# Side-chain swaps in a minibinder against thioredoxin

Target, thioredoxin: MKNIPVVEDHENILTLTDKNFQHQIRNRVVLVDFWAGWCVPCRMMAPVLNEIAGELSGNACVGKVDVEKYQGLAQRFRVRNIPTMVLFRNGKEVDRFVGVKTKEFLMSRISKAS

Starting binder, 86 residues: GPVFTFSLPGLKKNGGPYSEEELFLTQLKMLKEFVANSKKSEEYLAKIKDLEKAAKKYNSLSKKEKKKAKKKLKEGINEIIDDYLQ

Co-folded model of the target and the binder:
């Protein structure tokens, strides 16, 4: 059997679940990626988010919600399409981006929310 | 640039989204575009062609066969993406 490496999330990326979601987005800026493993454009975003996570400092970070595991979170935030990235500031949604975005675009929006 | 978006299962309203077969075929079409400029594009396209062949049989499969095929299709798509992104 062939061992195919999986692109691993950067260590700074938050794995968000129904249990930790509220605590993780409280009191900071979090760009939350709603994704699924078999979704081609969602997989395009993985390396971009890794780069962003490695460059962020201070009170900003990236989190990811696997919508196949946590459909309730996707429904709560009315995520109809994936990938959808929702920008939270201190627990409140301040922006959202549907579809594939560049690193430069996302970094600019995170900076403005910080 | 182009936006690759899909309706999430369970979030649809009346007027339902793609069937599973349509969803896999749409994904494979997008994957072809995604890998088209790769140095390994011919290799990826050959693998995608095999996955398309499997996906086109999906509607004719039994329930048990559909579970097996779905796993293989998801794994095949992920393998190409993982290799491409390396």
């Amino acid at each position: 059997m062939k061992n195919i490496p999986v692109v691993e999330d950067h260590e700074n990326i938050l794995t968000l679940t129904d249990k930790n979601f509220q605590h993780q987005i409280r009191n900071r800026v979090v760009l939350v990626d709603f994704w699924a493993g078999w979704c081609v454009p969602c997989r395009m975003m993985a390396p971009v988010l890794n780069e962003i996570a490695g460059e962020l400092s201070g009170n900003a970070c990236v989190g990811k919600v696997d919508v196949e595991k946590y459909q309730g979170l996707a429904q709560r935030f009315r995520v109809r399409n994936i990938p959808t990235m929702v920008l939270f500031r201190n627990g409140k949604e301040v922006d959202r981006f549907v579809g594939v975005k560049t690193k430069e675009f996302l970094m600019s929006r995170i900076s403005k929310a910080s | 640039g182009p936006v690759f978006t899909f309706s999430l299962p369970g979030l649809k309203k009346n007027g339902g989204p793609y069937s599973e077969e349509e969803l896999f075929l749409t994904q494979l079409k997008m994957l072809k575009e995604f890998v088209a400029n790769s140095k390994k594009s011919e290799e990826y396209l050959a693998k995608i062609k095999d996955l398309e062949k499997a996906a086109k049989k999906y509607n004719s499969l039994s329930k048990k066969e559909k579970k097996k095929a779905k796993k293989k299709l998801k794994e095949g798509i992920n393998e190409i993406i993982d290799d491409y992104l390396q």

The site examined lay around the target's redox-active motif, from Trp38 to Cys42. It included the helix that continues through Met44 and Pro47, the neighbouring loops at Val79 to Pro83 and Gly99 to Val100, and the target's N-terminal tail. Every structure and binding outcome described here was computed, and none was measured.

## 1. Leu11Arg and Gln27Lys

The first mutant combined Leu11Arg, in the binder's N-terminal loop, with Gln27Lys, in helix 1. The starting design, which served as the current lead, had no reliable placement on the target, so neither old residue had assignable contacts. The mutant was predicted to underperform it. Both swaps added positive charge, but the placement remained uncertain and offered no explanation.

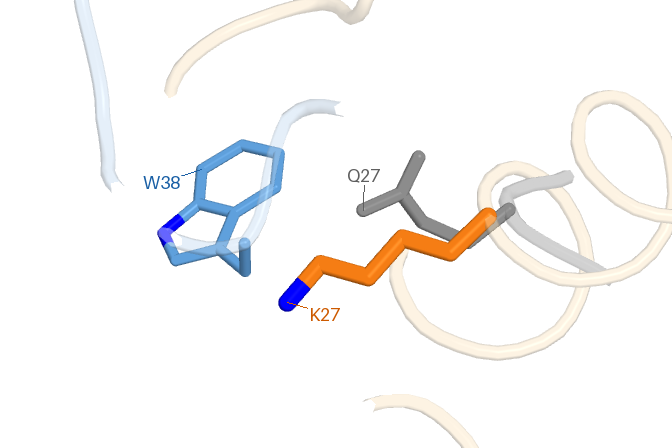
Gln27Lys near target Trp38, with the old binder overlaid on the new pose, the old side chain gray, the new one orange and target residues blue. Each close-up shows one of several predicted models, with close polar atoms joined by dashes; the text follows the consensus of the predictions, so the two can differ.

## 2. Asp82Glu and Leu85Asp

Asp82Glu lengthened an acid in binder helix 3, and Leu85Asp replaced a nearby hydrophobic side chain. Neither old residue had known partners. With both introduced, the computed verdict was impairment. No dependable pose emerged, although burying an aspartate generally costs far more than burying a leucine.

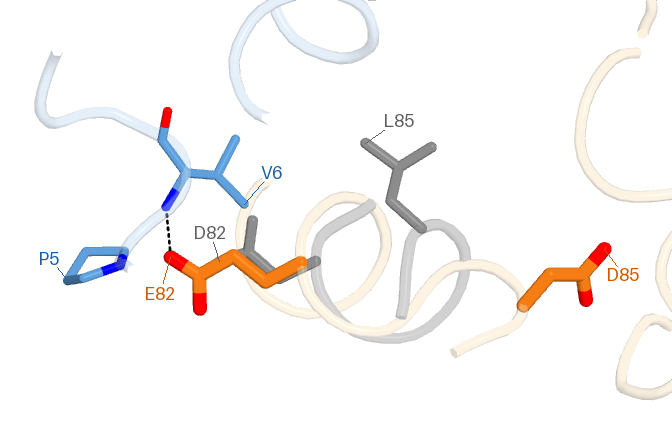
Asp82Glu and Leu85Asp near target Pro5 and Val6, with the old binder overlaid on the new pose.

## 3. Leu31Met and Phe34Thr

Leu31Met and Phe34Thr altered one face of binder helix 1, whose contacts were undefined. Put simply, the pair was predicted to make the binder stick less tightly. The complex stayed unresolved. Losing the aromatic ring may have removed useful nonpolar surface, but the swaps were not tested separately.

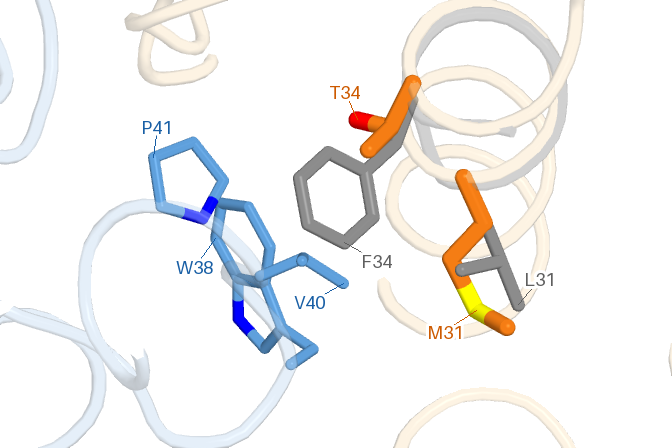
Leu31Met and Phe34Thr near target Trp38, Val40 and Pro41, with the old binder overlaid on the new pose.

## 4. Gln27Glu and Ile81Met

Gln27Glu put an acid in binder helix 1, while Ile81Met put a more flexible side chain in helix 3. Neither position had established contacts. Together they weakened predicted binding. The mutant could not be placed reliably either, leaving the cause open.

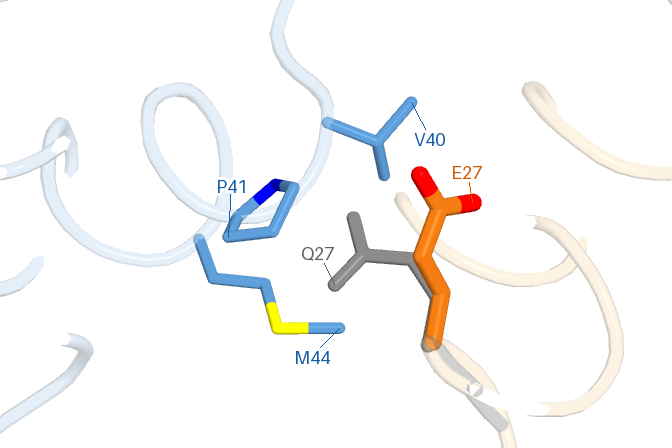
Gln27Glu near target Val40, Pro41 and Met44, with the old binder overlaid on the new pose.

## 5. Lys13Leu and Leu23Arg

Lys13Leu removed a charge from the binder's loop and Leu23Arg added one to helix 1, again at positions without known partners. According to the model, they probably left the binder holding about as tightly as before. With both poses uncertain, this said little about either position.

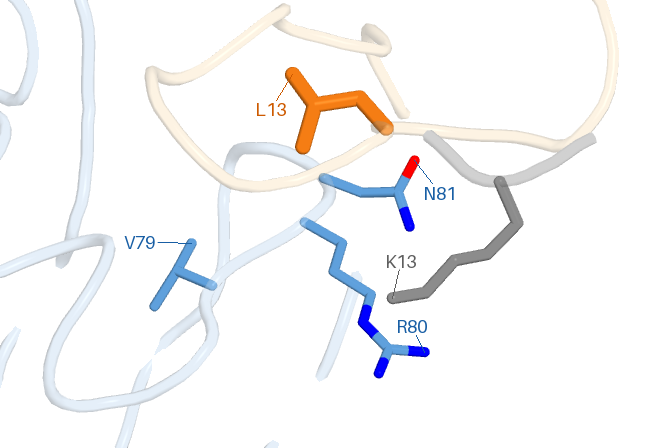
Lys13Leu near target Val79, Arg80 and Asn81, with the old binder overlaid on the new pose.

## 6. Leu8Tyr and Gln86Val

Leu8Tyr enlarged a binder loop residue, and Gln86Val made the C-terminal residue hydrophobic. What the old residues touched was unknown. The predicted effect on binding was a probable wash. No trustworthy pose appeared, so the tie did not show that tyrosine would fit a formed interface.

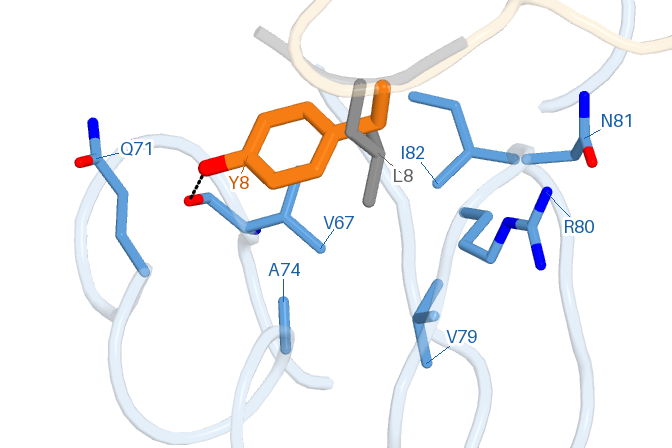
Leu8Tyr with target Val67, Gln71, Ala74 and Val79 to Ile82.

## 7. Val3Asn and Pro9Asp

Val3Asn and Pro9Asp made two unplaced residues of the binder's N-terminal loop more polar. This mutant was predicted to outbind the current lead by a wide margin, and both swaps were carried forward.

A defined pose appeared, yet Asn3 only grazed target Val98 and Gly99, and Asp9 only brushed target Arg80. The substantial contacts came from other residues, including binder Phe6 and Leu8, which formed backbone hydrogen bonds with target Ile82 and Arg80, respectively. Removing the rigid proline may have let the loop lie along the target, and an acid would suit the nearby arginine, but neither swap was tested alone.

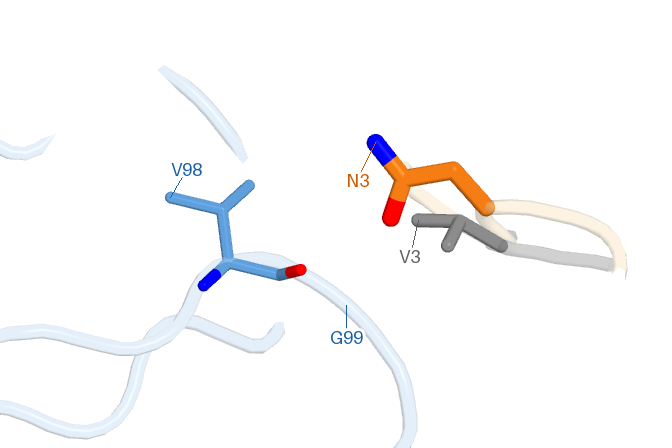
Val3Asn beside target Val98 and Gly99.

## 8. Leu8Arg and Met30Lys

Leu8Arg and Met30Lys replaced two hydrophobic binder residues with cations. Besides its backbone bond, Leu8 had packed against target Val67, Arg80 and Ile82, while Met30, in helix 1, had rested on target Pro41. With these swaps, the computed verdict was severe impairment.

The pose shifted. Lys30 lay against target Val40 and Pro41, but Arg8 found no stable partner. Binder Thr5 lost target Val98, and binder Phe6 lost both Pro41 and its backbone bond to Ile82. A charge was probably ill suited to the nonpolar patch that had held Leu8, though Lys30 may have contributed.

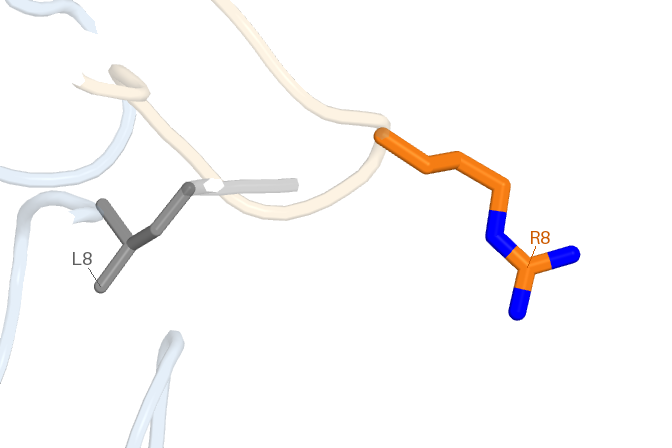
Leu8Arg, with the old binder overlaid on the new pose and no target residue near enough to draw.

## 9. Leu8Ala

Leu8Ala shortened the binder side chain that reached target Val67, Arg80 and Ile82. In short, it made the modelled binder stick far less tightly. Ala8 kept its packing and backbone bond with Arg80 but no longer reached Val67 or Ile82, and the salt bridge from binder Lys13 to target Glu68 disappeared. This single swap suggested that the backbone bond was insufficient without a side chain filling the patch.

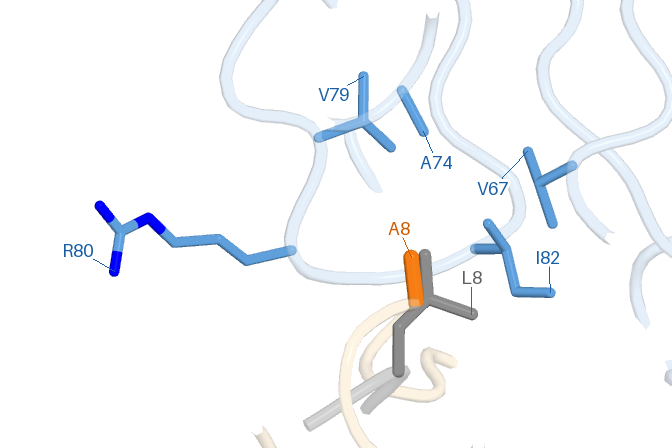
Leu8Ala with target Val67, Ala74, Val79, Arg80 and Ile82.

## 10. Leu8Glu

Leu8Glu placed an acid at the same binder position, where leucine had covered target Val67 and Ile82 and bonded to the Arg80 backbone. It greatly weakened predicted binding.

Glu8 instead touched and hydrogen-bonded to target Gln75, and the pose moved. Binder Phe6 took over the backbone bond to Arg80 and left target Trp38 and Pro41, while binder Phe24 met Trp38. The loop appeared to have slipped out of register, probably because the carboxylate resisted burial.

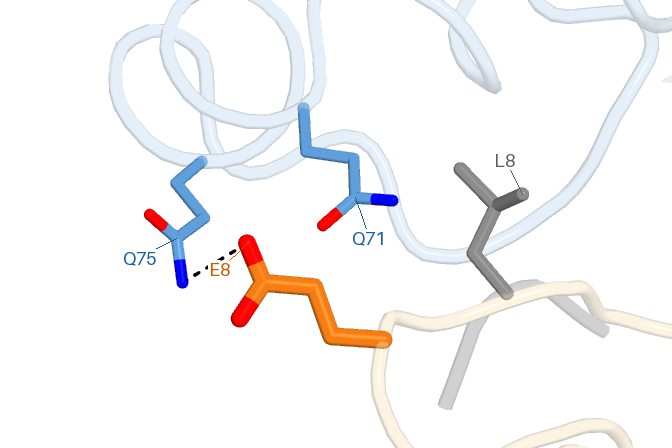
Leu8Glu near target Gln71 and Gln75, with the old binder overlaid on the new pose.

## 11. Gln27Tyr

Gln27Tyr introduced a ring into binder helix 1, where glutamine had packed against target Trp38 and Val40 and hydrogen-bonded to their backbone. It probably left the binder holding far less tightly, according to the prediction. The complex no longer had a credible pose. Tyrosine was presumably too bulky and could not reproduce the amide's hydrogen bonds.

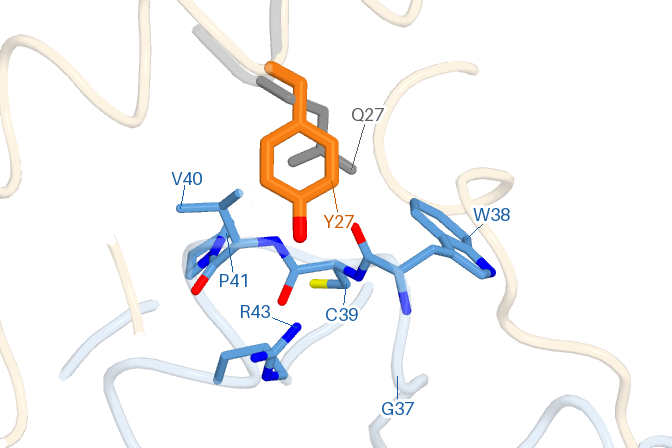
Gln27Tyr overlaid on the earlier pose, beside target Gly37 to Pro41 and Arg43.

## 12. Gln27Asn

Gln27Asn shortened by one carbon the binder side chain that bonded to target Trp38 and Val40. The predicted effect was a probable improvement, and this mutant became the current lead.

Asn27 kept both hydrogen bonds to the target backbone and the packing on Val40, although neither it nor binder Leu23 now packed against Trp38. Added contact therefore did not explain the gain. A shorter amide may have made the same bonds at a lower cost in flexibility. Lysine and glutamate, tried earlier in pairs without a defined pose, also lacked this neutral amide.

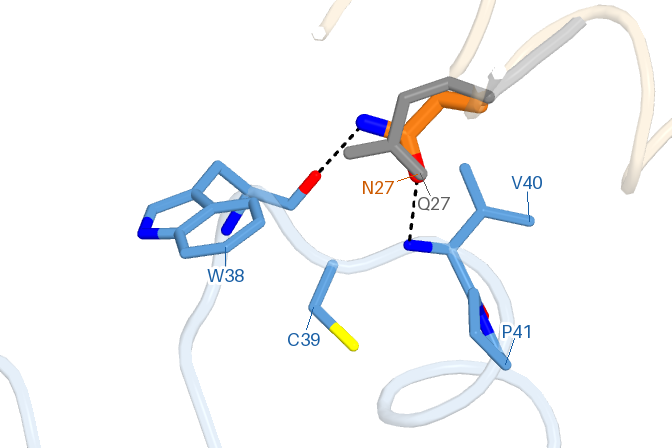
Gln27Asn beside target Trp38, Cys39, Val40 and Pro41.

## 13. Phe6Leu and Leu8Gln

Phe6Leu and Leu8Gln changed the two binder loop residues whose backbones bonded to the target. Phe6 had covered target Trp38, Cys39 and Pro41, and Leu8 had covered Val67, Val79, Arg80 and Ile82. The mutant was predicted to underperform the current lead badly.

Gln8 made no lasting contact. Leu6 lay against target Trp38, Arg80 and Ile82, and its backbone bond moved from Ile82 to Arg80. Binder Pro2 reached target Pro41 and Val100, while the Thr5 contact with Val98 and the Lys13 salt bridge were lost. The slippage resembled that with Leu8Glu, suggesting that a polar residue 8 was at least partly responsible.

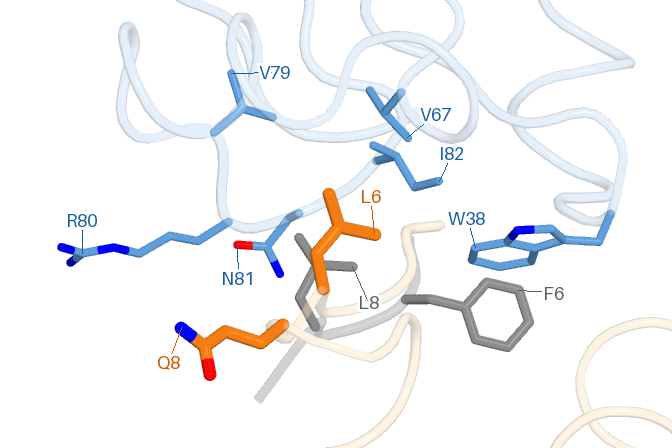
Phe6Leu and Leu8Gln near target Trp38, Val67 and Val79 to Ile82, with the old binder overlaid on the new pose.

## 14. Phe6Leu and Ser7Glu

Phe6Leu removed the binder ring lying over target Trp38, Cys39 and Pro41, and Ser7Glu replaced a loop residue that only skimmed target Arg80 and Asn81. With both introduced, the computed verdict was a large impairment.

Leu6 retained Trp38, Cys39 and the backbone bond to Ile82 but lost Pro41, while Glu7 remained peripheral. Binder Leu11 lost Trp38 and Lys13 lost Glu68, with binder Leu23 meeting Trp38 and Lys74 engaging both. Poorer coverage of the active-site motif was a plausible cause, although the acid could not be excluded.

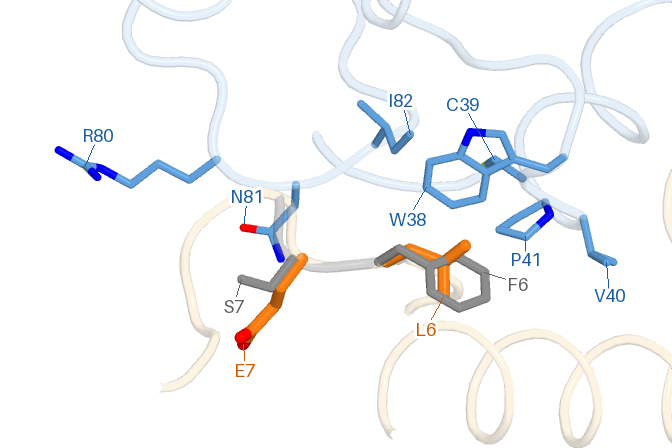
Phe6Leu and Ser7Glu with target Trp38 to Pro41 and Arg80 to Ile82.

## 15. Ser7Asn

Ser7Asn enlarged the binder residue at the edge of target Arg80 and Asn81. Simply put, the binder was expected to stick about as well as before, and the swap was not retained. Asn7 made the same glancing contacts, consistent with a position that accepted either small polar side chain.

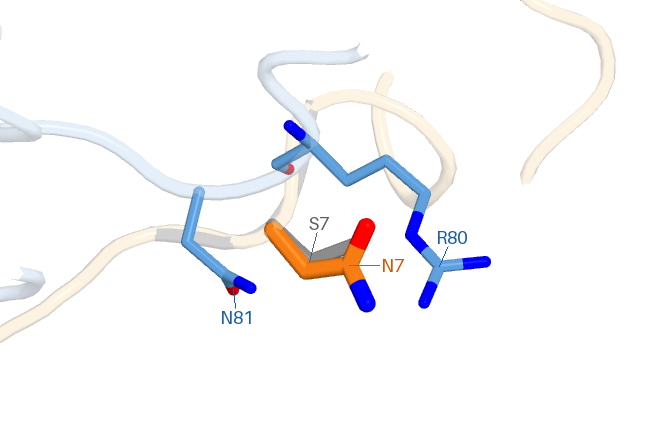
Ser7Asn beside target Arg80 and Asn81.

## 16. Asn3Val and Thr5Ser

Asn3Val restored the original binder residue near target Val98 and Gly99. Thr5Ser removed a methyl group from a loop residue packed against target Asn81, Ile82 and Val98. The pair weakened predicted binding.

Val3 remained marginal. Ser5 exchanged the packing for a hydrogen bond to Asn81, and binder Phe4 gained a backbone bond to target Val100. The new bonds may not have repaid the lost packing, though the reversion could also have mattered.

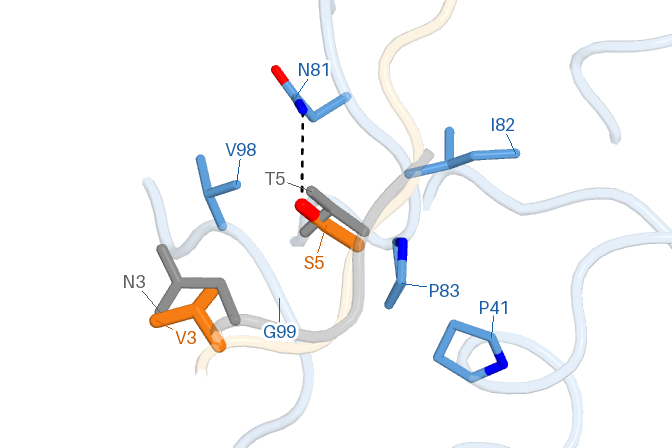
Thr5Ser and Asn3Val with target Pro41, Asn81 to Pro83, Val98 and Gly99.

## The final design and what the predictions favored

The best design carried Val3Asn, Pro9Asp and Gln27Asn. It had a well-defined modelled interface and was predicted to bind far better than the start.

Final binder: GPNFTFSLDGLKKNGGPYSEEELFLTNLKMLKEFVANSKKSEEYLAKIKDLEKAAKKYNSLSKKEKKKAKKKLKEGINEIIDDYLQ

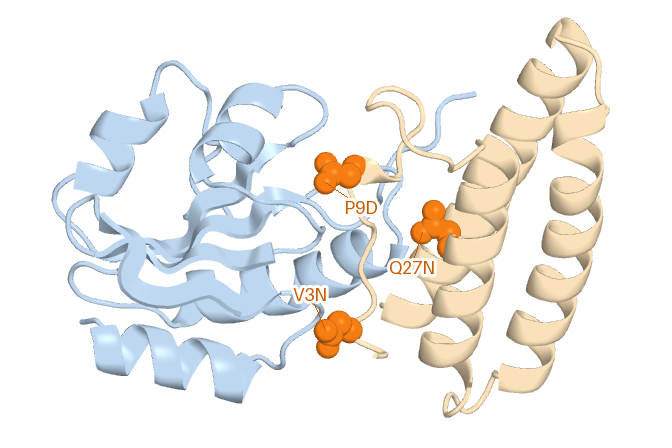
The final complex, with the target pale blue, the binder pale orange and side chains that differ from the start as orange spheres.

The predictions favored a binder loop held by backbone bonds to target Arg80 and Ile82, with hydrophobic side chains fixing its register. Leucine at binder position 8, over target Val67, Val79 and Ile82, had the strongest support. Phe6 over the active-site motif and Thr5 against Val98 were also preferred, on evidence from paired swaps. At the edges, binder Asp9 and Lys13 formed salt bridges with target Arg80 and Glu68.

In helix 1, position 27 favored a short amide bonded to the backbone of target Trp38 and Val40. Binder Met30, Leu31, Phe34, Ile81, Tyr84 and Leu85 together covered the nonpolar ridge of target Val40, Pro41, Met44 and Pro47, although none was tested alone. Once the pose had formed, the predictions argued against small, polar or charged residues at position 8, a bulky ring at 27 and, less certainly, smaller side chains at 5 and 6.